User: A proline sits partway along a helix at the site on this target, a limonene-1,2-epoxide hydrolase domain-containing protein from Betaproteobacteria. How does this 94-residue minibinder meet it?

Target: MQSTLEQRNIDIVRNFCADWSKCSNQALLPYFTEDAVYHNMPWAPLKGHQAIGDFLAPFWSMLDSITFDVLNIAANGAVIFTERVDYFRFKNGGKLDLPVNGVFELNAEGKITQWREYWDLADWIKQGGPAG

Starting binder: LKAKKKEVDKLVKEVEEMVEEDDGELDEELKNLLRRLNNYYDYFSDAVKIYEKRLKSPDQPPSSSLVQRLREVYPLIKELAEEVMEKLKKRKKQ

The predicted pose of the binder on its target:
Amino acid sequence: MQSTLEQRNIDIVRNFCADWSKCSNQALLPYFTEDAVYHNMPWAPLKGHQAIGDFLAPFWSMLDSITFDVLNIAANGAVIFTERVDYFRFKNGGKLDLPVNGVFELNAEGKITQWREYWDLADWIKQGGPAG
Amino acid sequence: LKAKKKEVDKLVKEVEEMVEEDDGELDEELKNLLRRLNNYYDYFSDAVKIYEKRLKSPDQPPSSSLVQRLREVYPLIKELAEEVMEKLKKRKKQ
């Protein structure tokens, strides 16, 4: 059973995942605290809106679409776990289907303070993923 | 950074010309290498544009993460371009 707070946190993370289809820093950065850490585990962590935004911005012009397909989601208090497949479709015709486990930590206001992404770097490279 | 961007543009153009000169159907390995090269190049090019825009804007300077990304992607583009060109040269000899 999940608390009302846990359900709110789940809803926030679902909305965040869905909003990735907007391919927009303006849509996504407000989900993060000013000093949030976004960490794709194969790469160095990114701290703050500037770093996160600069990492993401080059992707938006390359993509036809991106979809986070959330397969399973669970909460333990303010820590939210997702199992997903992220579908990247590039304007140049490239395709990348990436299985991901993501862990989100939210503060009391429902903002993301930590986001850790666990996925297979070799799979990313094999499917043509750009550097991070 | 302008010099590295010009170098990268020249390399990608050379690869594109070699692909146009190749009359045969490219195998899947070479297609995947080209796709990777193009994705790294597009990412690098867009990141350079962001960097240059930020240099002109005192309110939003480039982050250390952006600079580090440019440093990491540049050699990968060179390595991929060289690998693709070498494979295309071998195909002409067959």

Advisor: Every structure and outcome here is a computed prediction, untested by experiment. The binder's second helix lies across that proline, target P58, its nonpolar neighbours F59 and M62, and the target's terminal loop, G128 to G132. The third helix meets target D54 and F55. Each mutant is compared with the incumbent, the best design so far, and only improvements carry forward.

User: Does R54L weaken or strengthen binding?

Advisor: It greatly weakens predicted binding. Binder R54, on the second helix, forms a salt bridge with target D54. Leucine has no charge to offer, which may be why the mutant finds no reliable placement.

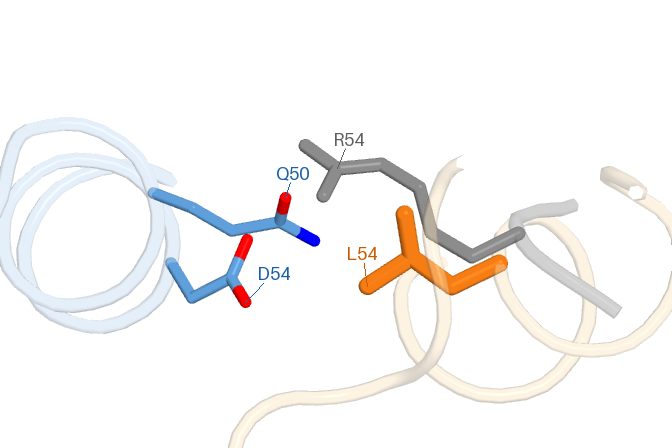
R54L beside target Q50 and D54, with the old side chain gray, the new one orange and target residues blue. The close-ups each come from a single predicted structure, whose polar contacts are dashed; the description keeps to bonds found in a majority of the models.

User: Tell me if R35N with R69M compromises binding.

Advisor: Yes, predicted binding is badly compromised. Binder R35 rests against target G94, and R69, on the third helix, against target F55 and G132. Both charges go and the docking becomes uncertain, so neither mutation can be singled out.

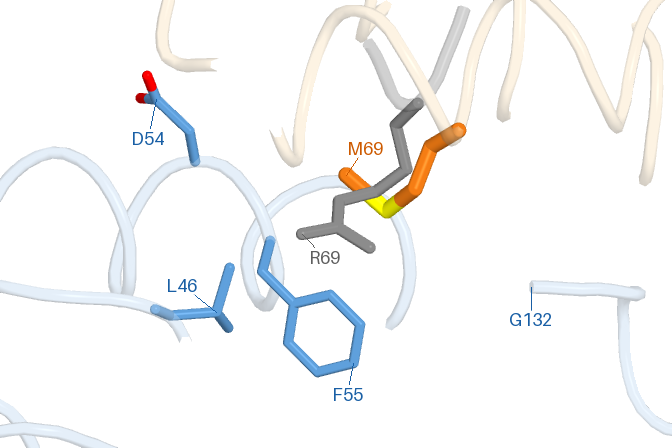
R69M with target L46, D54, F55 and G132.

User: Does D42S with I50R give better affinity than the incumbent has?

Advisor: No, far poorer predicted affinity. On the second helix, binder D42 touches target M62, and I50 covers target A57 and P58. A charged arginine may suit that nonpolar patch badly, but the new contacts are unclear and D42S could also contribute.

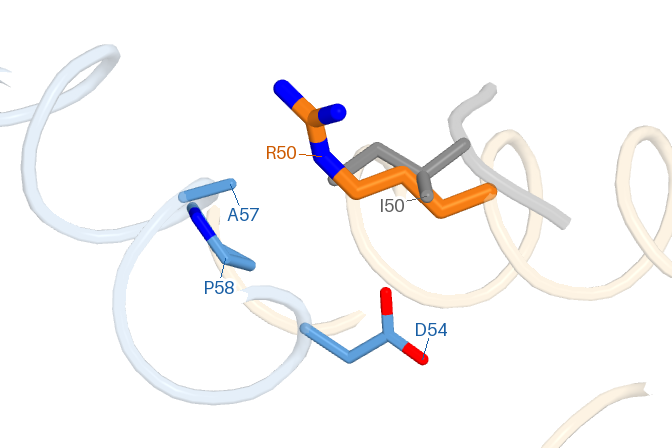
I50R with target D54, A57 and P58.

User: Would Y43F with R69K disrupt binding?

Advisor: Yes, modelled binding is severely disrupted. Binder Y43 lies among target P58, F59, M62 and P130 and hydrogen-bonds to the F55 backbone. Phenylalanine lacks the hydroxyl for that bond, and lysine lacks arginine's flat tip. With no trustworthy complex to inspect, either could be responsible.

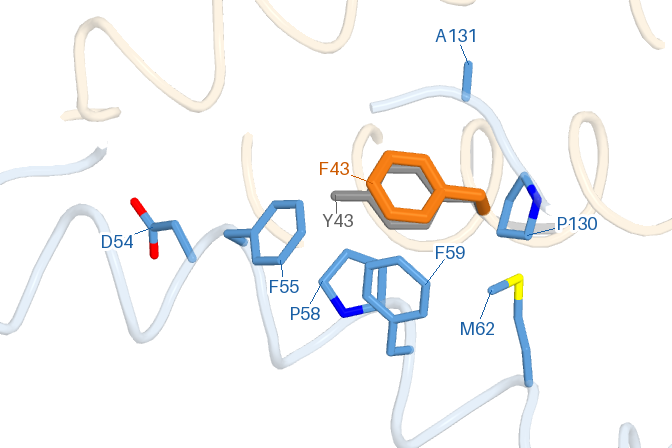
Y43F among target F55, P58, F59, M62 and P130.

User: Does N39F weaken or strengthen binding?

Advisor: It strengthens predicted binding, and this mutant becomes the incumbent. Binder N39, on the second helix, touches target M62 and hydrogen-bonds to N92 and the G128 backbone. Phenylalanine instead nestles among target F59, M62, F90 and P130, and burying a ring there probably outweighs the lost polar bonds.

The binder also shifts. Its N32 gains hydrogen bonds to the target backbone at I125 and K126, while its Y40 bonds to the backbone of target A131 in place of G129.

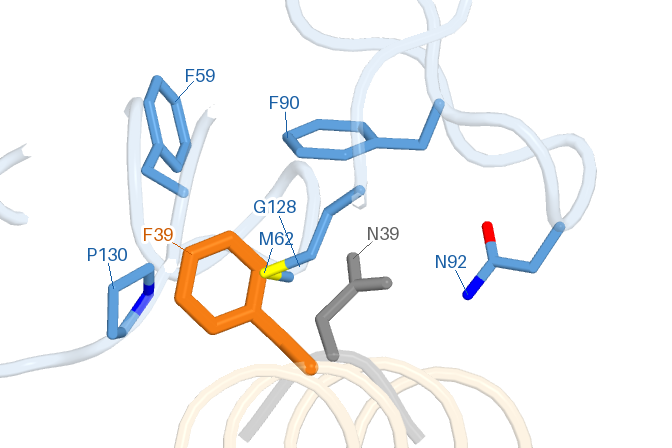
N39F among target F59, M62, F90, N92, G128 and P130.

User: Tell me if D42L with Y43L compromises binding.

Advisor: Yes, computed binding suffers heavily. Binder D42 and Y43 both lean on target M62, and the mutant has no dependable placement. Leucines might seem suited to methionine, but they cannot replace tyrosine's bond to the target F55 backbone. The pair leaves the cause unresolved.

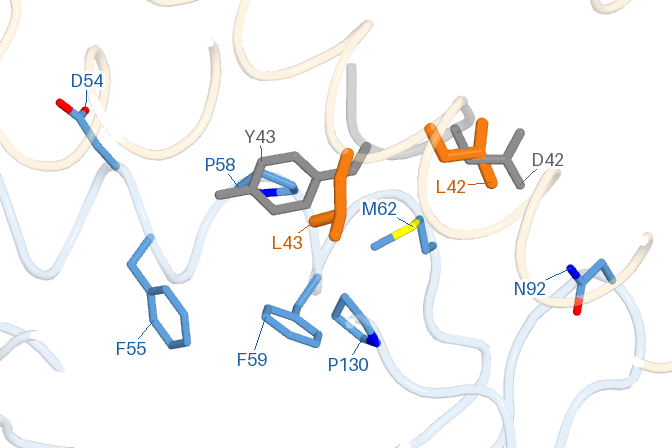
Y43L and D42L with target F55, P58, F59, M62 and N92.

User: Does N32H with Y40F improve on the incumbent's affinity?

Advisor: No, expected affinity is much poorer. Binder N32 bonds to the target backbone at I125 and K126, as Y40 does at A131 and G132. Histidine changes the bonding geometry and phenylalanine removes the hydroxyl. Either might explain why the docking is now unsettled.

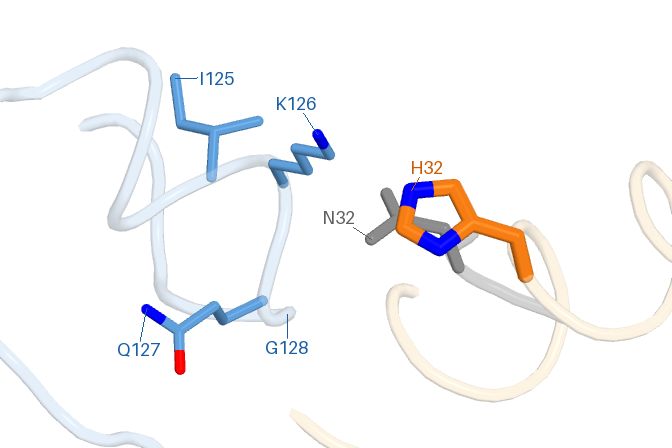
N32H beside target I125, K126, Q127 and G128.

User: Would A47S disrupt binding?

Advisor: Yes, predicted binding is strongly disrupted. Binder A47, on the second helix, sets its methyl against target P58. A hydroxyl may be costly to bury against the proline ring, though the mutant's position is too uncertain to confirm that.

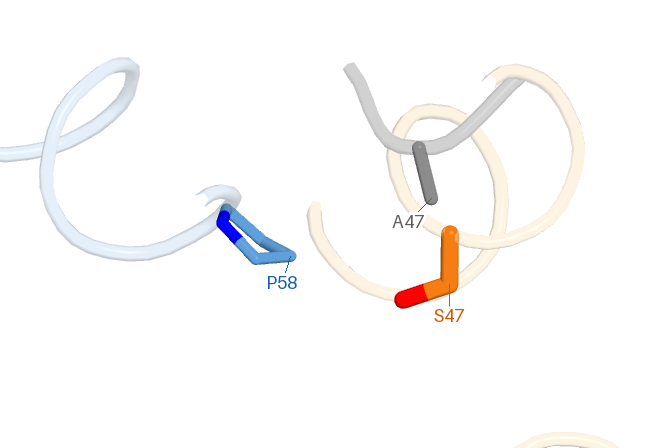
A47S beside target P58.

User: Does S65F weaken or strengthen binding?

Advisor: It weakens modelled binding. Binder S65, on the third helix, touches target A51 and hydrogen-bonds to D54. Phenylalanine reaches target L46, D54 and F55 but cannot make that bond, and the binder's L66 backbone loses its own bond to D54. Binder R69 leaves target F55 and bonds to the G132 backbone. The added packing apparently fails to repay these losses.

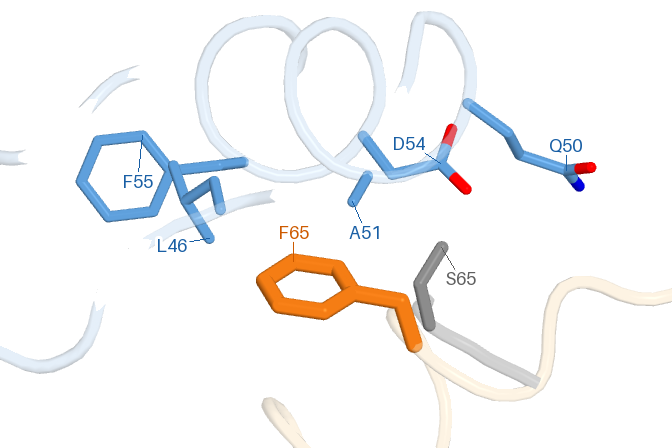
S65F with target L46, Q50, A51, D54 and F55.

User: Tell me if R36S with R69M compromises binding.

Advisor: Yes, predicted binding falls sharply. Binder R36 lies along target I125 and G128, and R69 against target F55. Shorter, neutral side chains may cover these less well, but no credible arrangement emerges to show which mutation matters.

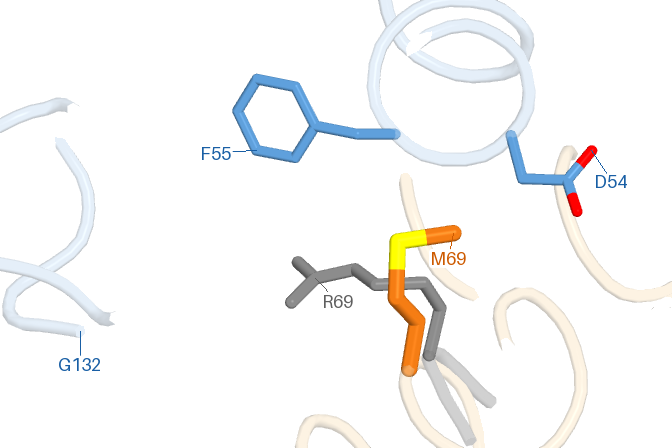
R69M near target D54, F55 and G132.

User: Does R35Q with Y40H give better affinity than the incumbent has?

Advisor: Yes, better predicted affinity, and both join N39F in the incumbent. Binder R35 only grazes target Q127 and G128, whereas glutamine hydrogen-bonds to the Q127 backbone and rests on G128. Binder H40 keeps tyrosine's contact with target P130 but gives up its bonds to the loop backbone. The glutamine's bond is a plausible source of the gain, though neither mutation appears alone.

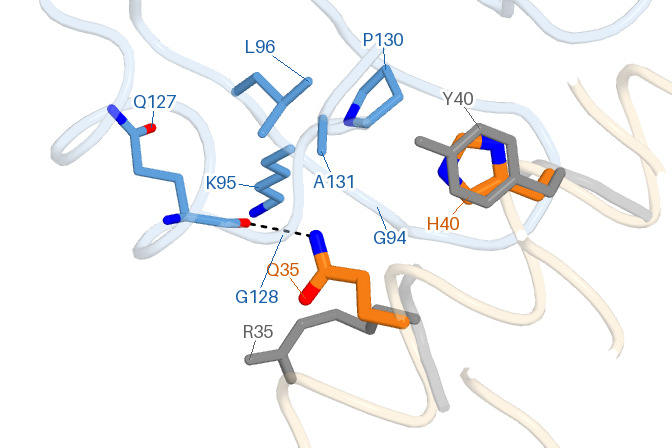
Y40H and R35Q with target G94, Q127, G128, P130 and A131.

User: Would S65F disrupt binding in this new incumbent?

Advisor: Yes, modelled binding is severely disrupted. The ring touches target L46, A51, D54 and F55, but serine's bond to D54 again disappears, and binder R69 again loses target F55. This suggests a position suited to something small and polar. The contacts don't explain the larger penalty here.

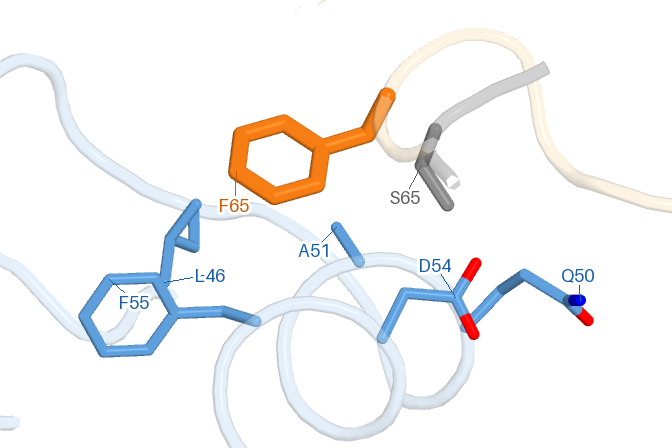
S65F among target L46, Q50, A51, D54 and F55.

User: Does N32S weaken or strengthen binding?

Advisor: It weakens predicted binding by a wide margin. Binder N32 hydrogen-bonds to the backbone of I125 and K126, near the end of a target helix, while serine hardly reaches them. As the N32H pair also fares badly, the length and shape of the amide probably matter.

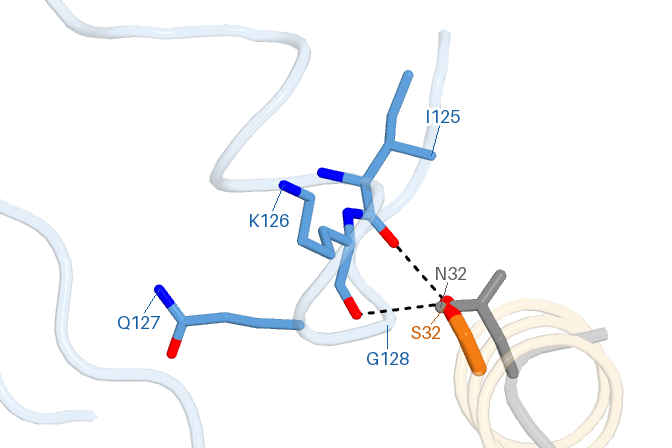
N32S beside target I125, K126, Q127 and G128.

User: Tell me if V73N compromises binding.

Advisor: No, predicted binding is about the same. In this design, neither valine nor asparagine at this third-helix position keeps a lasting contact with the target, which likely explains the tolerance. The incumbent retains V73.

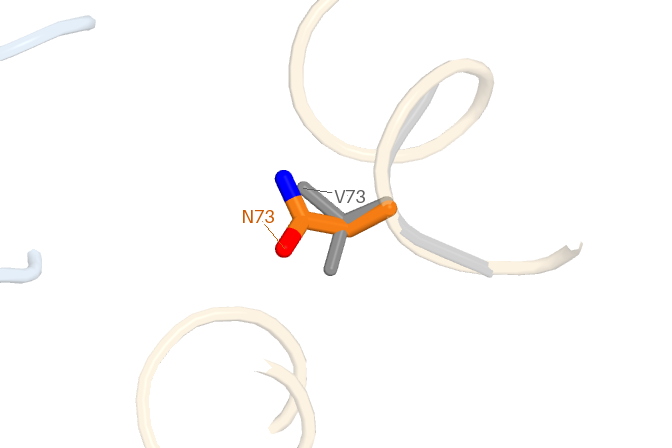
V73N, with no target residue close enough to be drawn.

User: Does D46N with K49E give better affinity than the incumbent has?

Advisor: Yes, computed affinity is better, and both second-helix mutations carry forward. Binder N46 keeps aspartate's contact with target P58 and its hydrogen bond to S61, and adds a bond to the P58 backbone. An amide can donate to a carbonyl, which a charged carboxylate cannot. Neither K49 nor E49 on the binder steadily touches the target, but a charge effect is possible, so the credit stays with the pair.

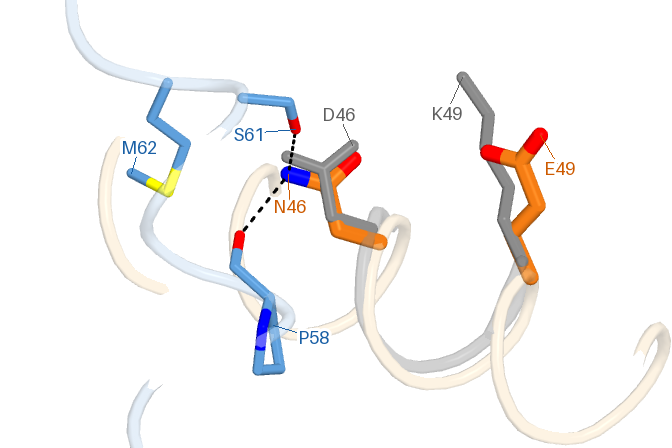
D46N and K49E with target P58, S61 and M62.

User: Would R54Y disrupt binding?

Advisor: Yes, predicted binding is weaker. The salt bridge to target D54 goes, and tyrosine finds no stable contact in its place. Together with R54L, this suggests that bulk cannot stand in for arginine's charge and reach.

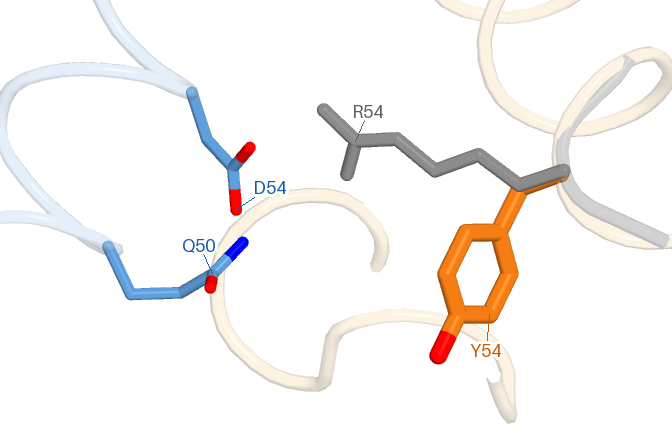
R54Y beside target Q50 and D54.

User: Does F39N with V73N weaken or strengthen binding?

Advisor: It weakens expected binding. Binder N39 recovers its bonds to target N92 and the G128 backbone but lacks the ring's contacts with F59 and P130, while binder N73 just brushes target A131. Despite some new packing elsewhere, binder N32 loses its bond to target I125, and binder S65 its bond to target D54. Since V73N alone is neutral in the previous incumbent, losing the ring is the likelier cause.

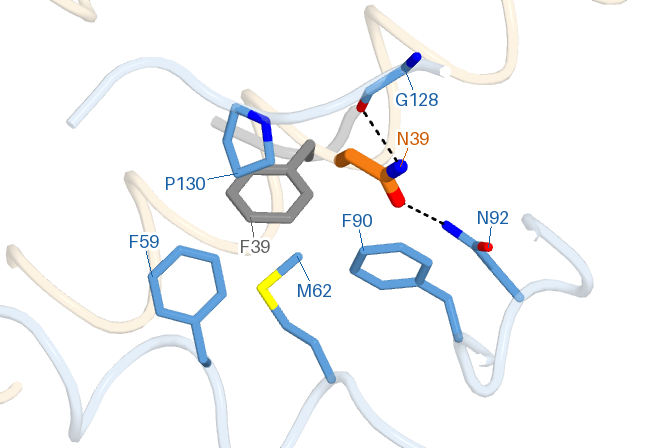
F39N among target F59, M62, F90, N92, G128 and P130.

User: Tell me if Y43L compromises binding.

Advisor: Yes, predicted binding is greatly compromised. Leucine still touches target P58, F59 and M62, but the hydrogen bond to the F55 backbone is gone. Every mutant lacking this tyrosine fares badly, including the Y43F pair, which suggests a role for the hydroxyl beyond nonpolar contact.

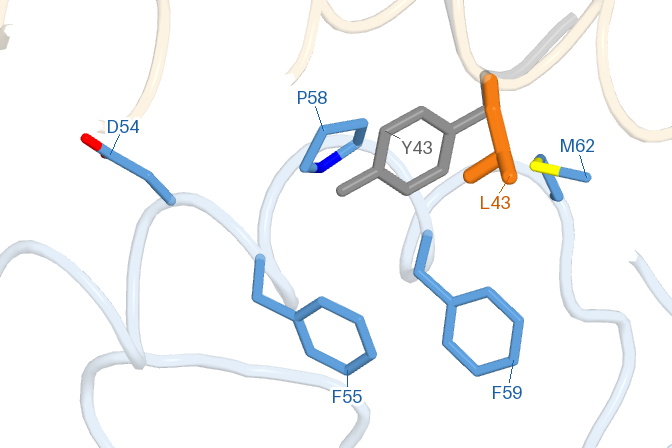
Y43L with target D54, F55, P58, F59 and M62.

User: Which design is best overall?

Advisor: The incumbent carrying R35Q, N39F, Y40H, D46N and K49E. It is predicted to bind far better than the starting design, with a confidently modelled interface.

Final binder: LKAKKKEVDKLVKEVEEMVEEDDGELDEELKNLLQRLNFHYDYFSNAVEIYEKRLKSPDQPPSSSLVQRLREVYPLIKELAEEVMEKLKKRKKQ

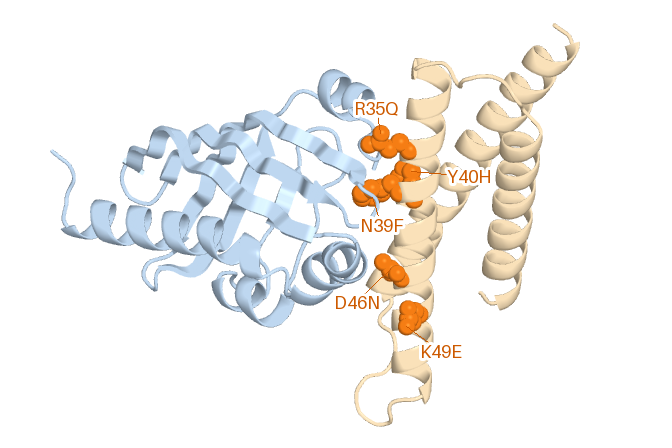
The whole final complex, with the target pale blue, the binder pale orange and side chains that differ from the start as orange spheres.

User: What does this target want from a binder?

Advisor: The predictions favor an aromatic centre on the binder's second helix: phenylalanine at 39 among target F59, M62, F90 and P130, and tyrosine at 43 bonding to the target F55 backbone. Against target P58, they favor a small, nonpolar A47 and probably a nonpolar I50.

Around that centre, they favor amides that reach the target's backbone: binder N32 and, on the evidence of paired mutations, Q35 and N46. Target D54 is best served by a positive R54 and a small, hydrogen-bonding S65 on the binder. Binder R36 and R69 seem worth keeping, though neither is changed alone.

The changes to avoid in the binder are bulk at 65, a hydroxyl at 47, a shorter side chain at 32, loss of charge at 54, and replacement of the aromatic residues at 39 and 43.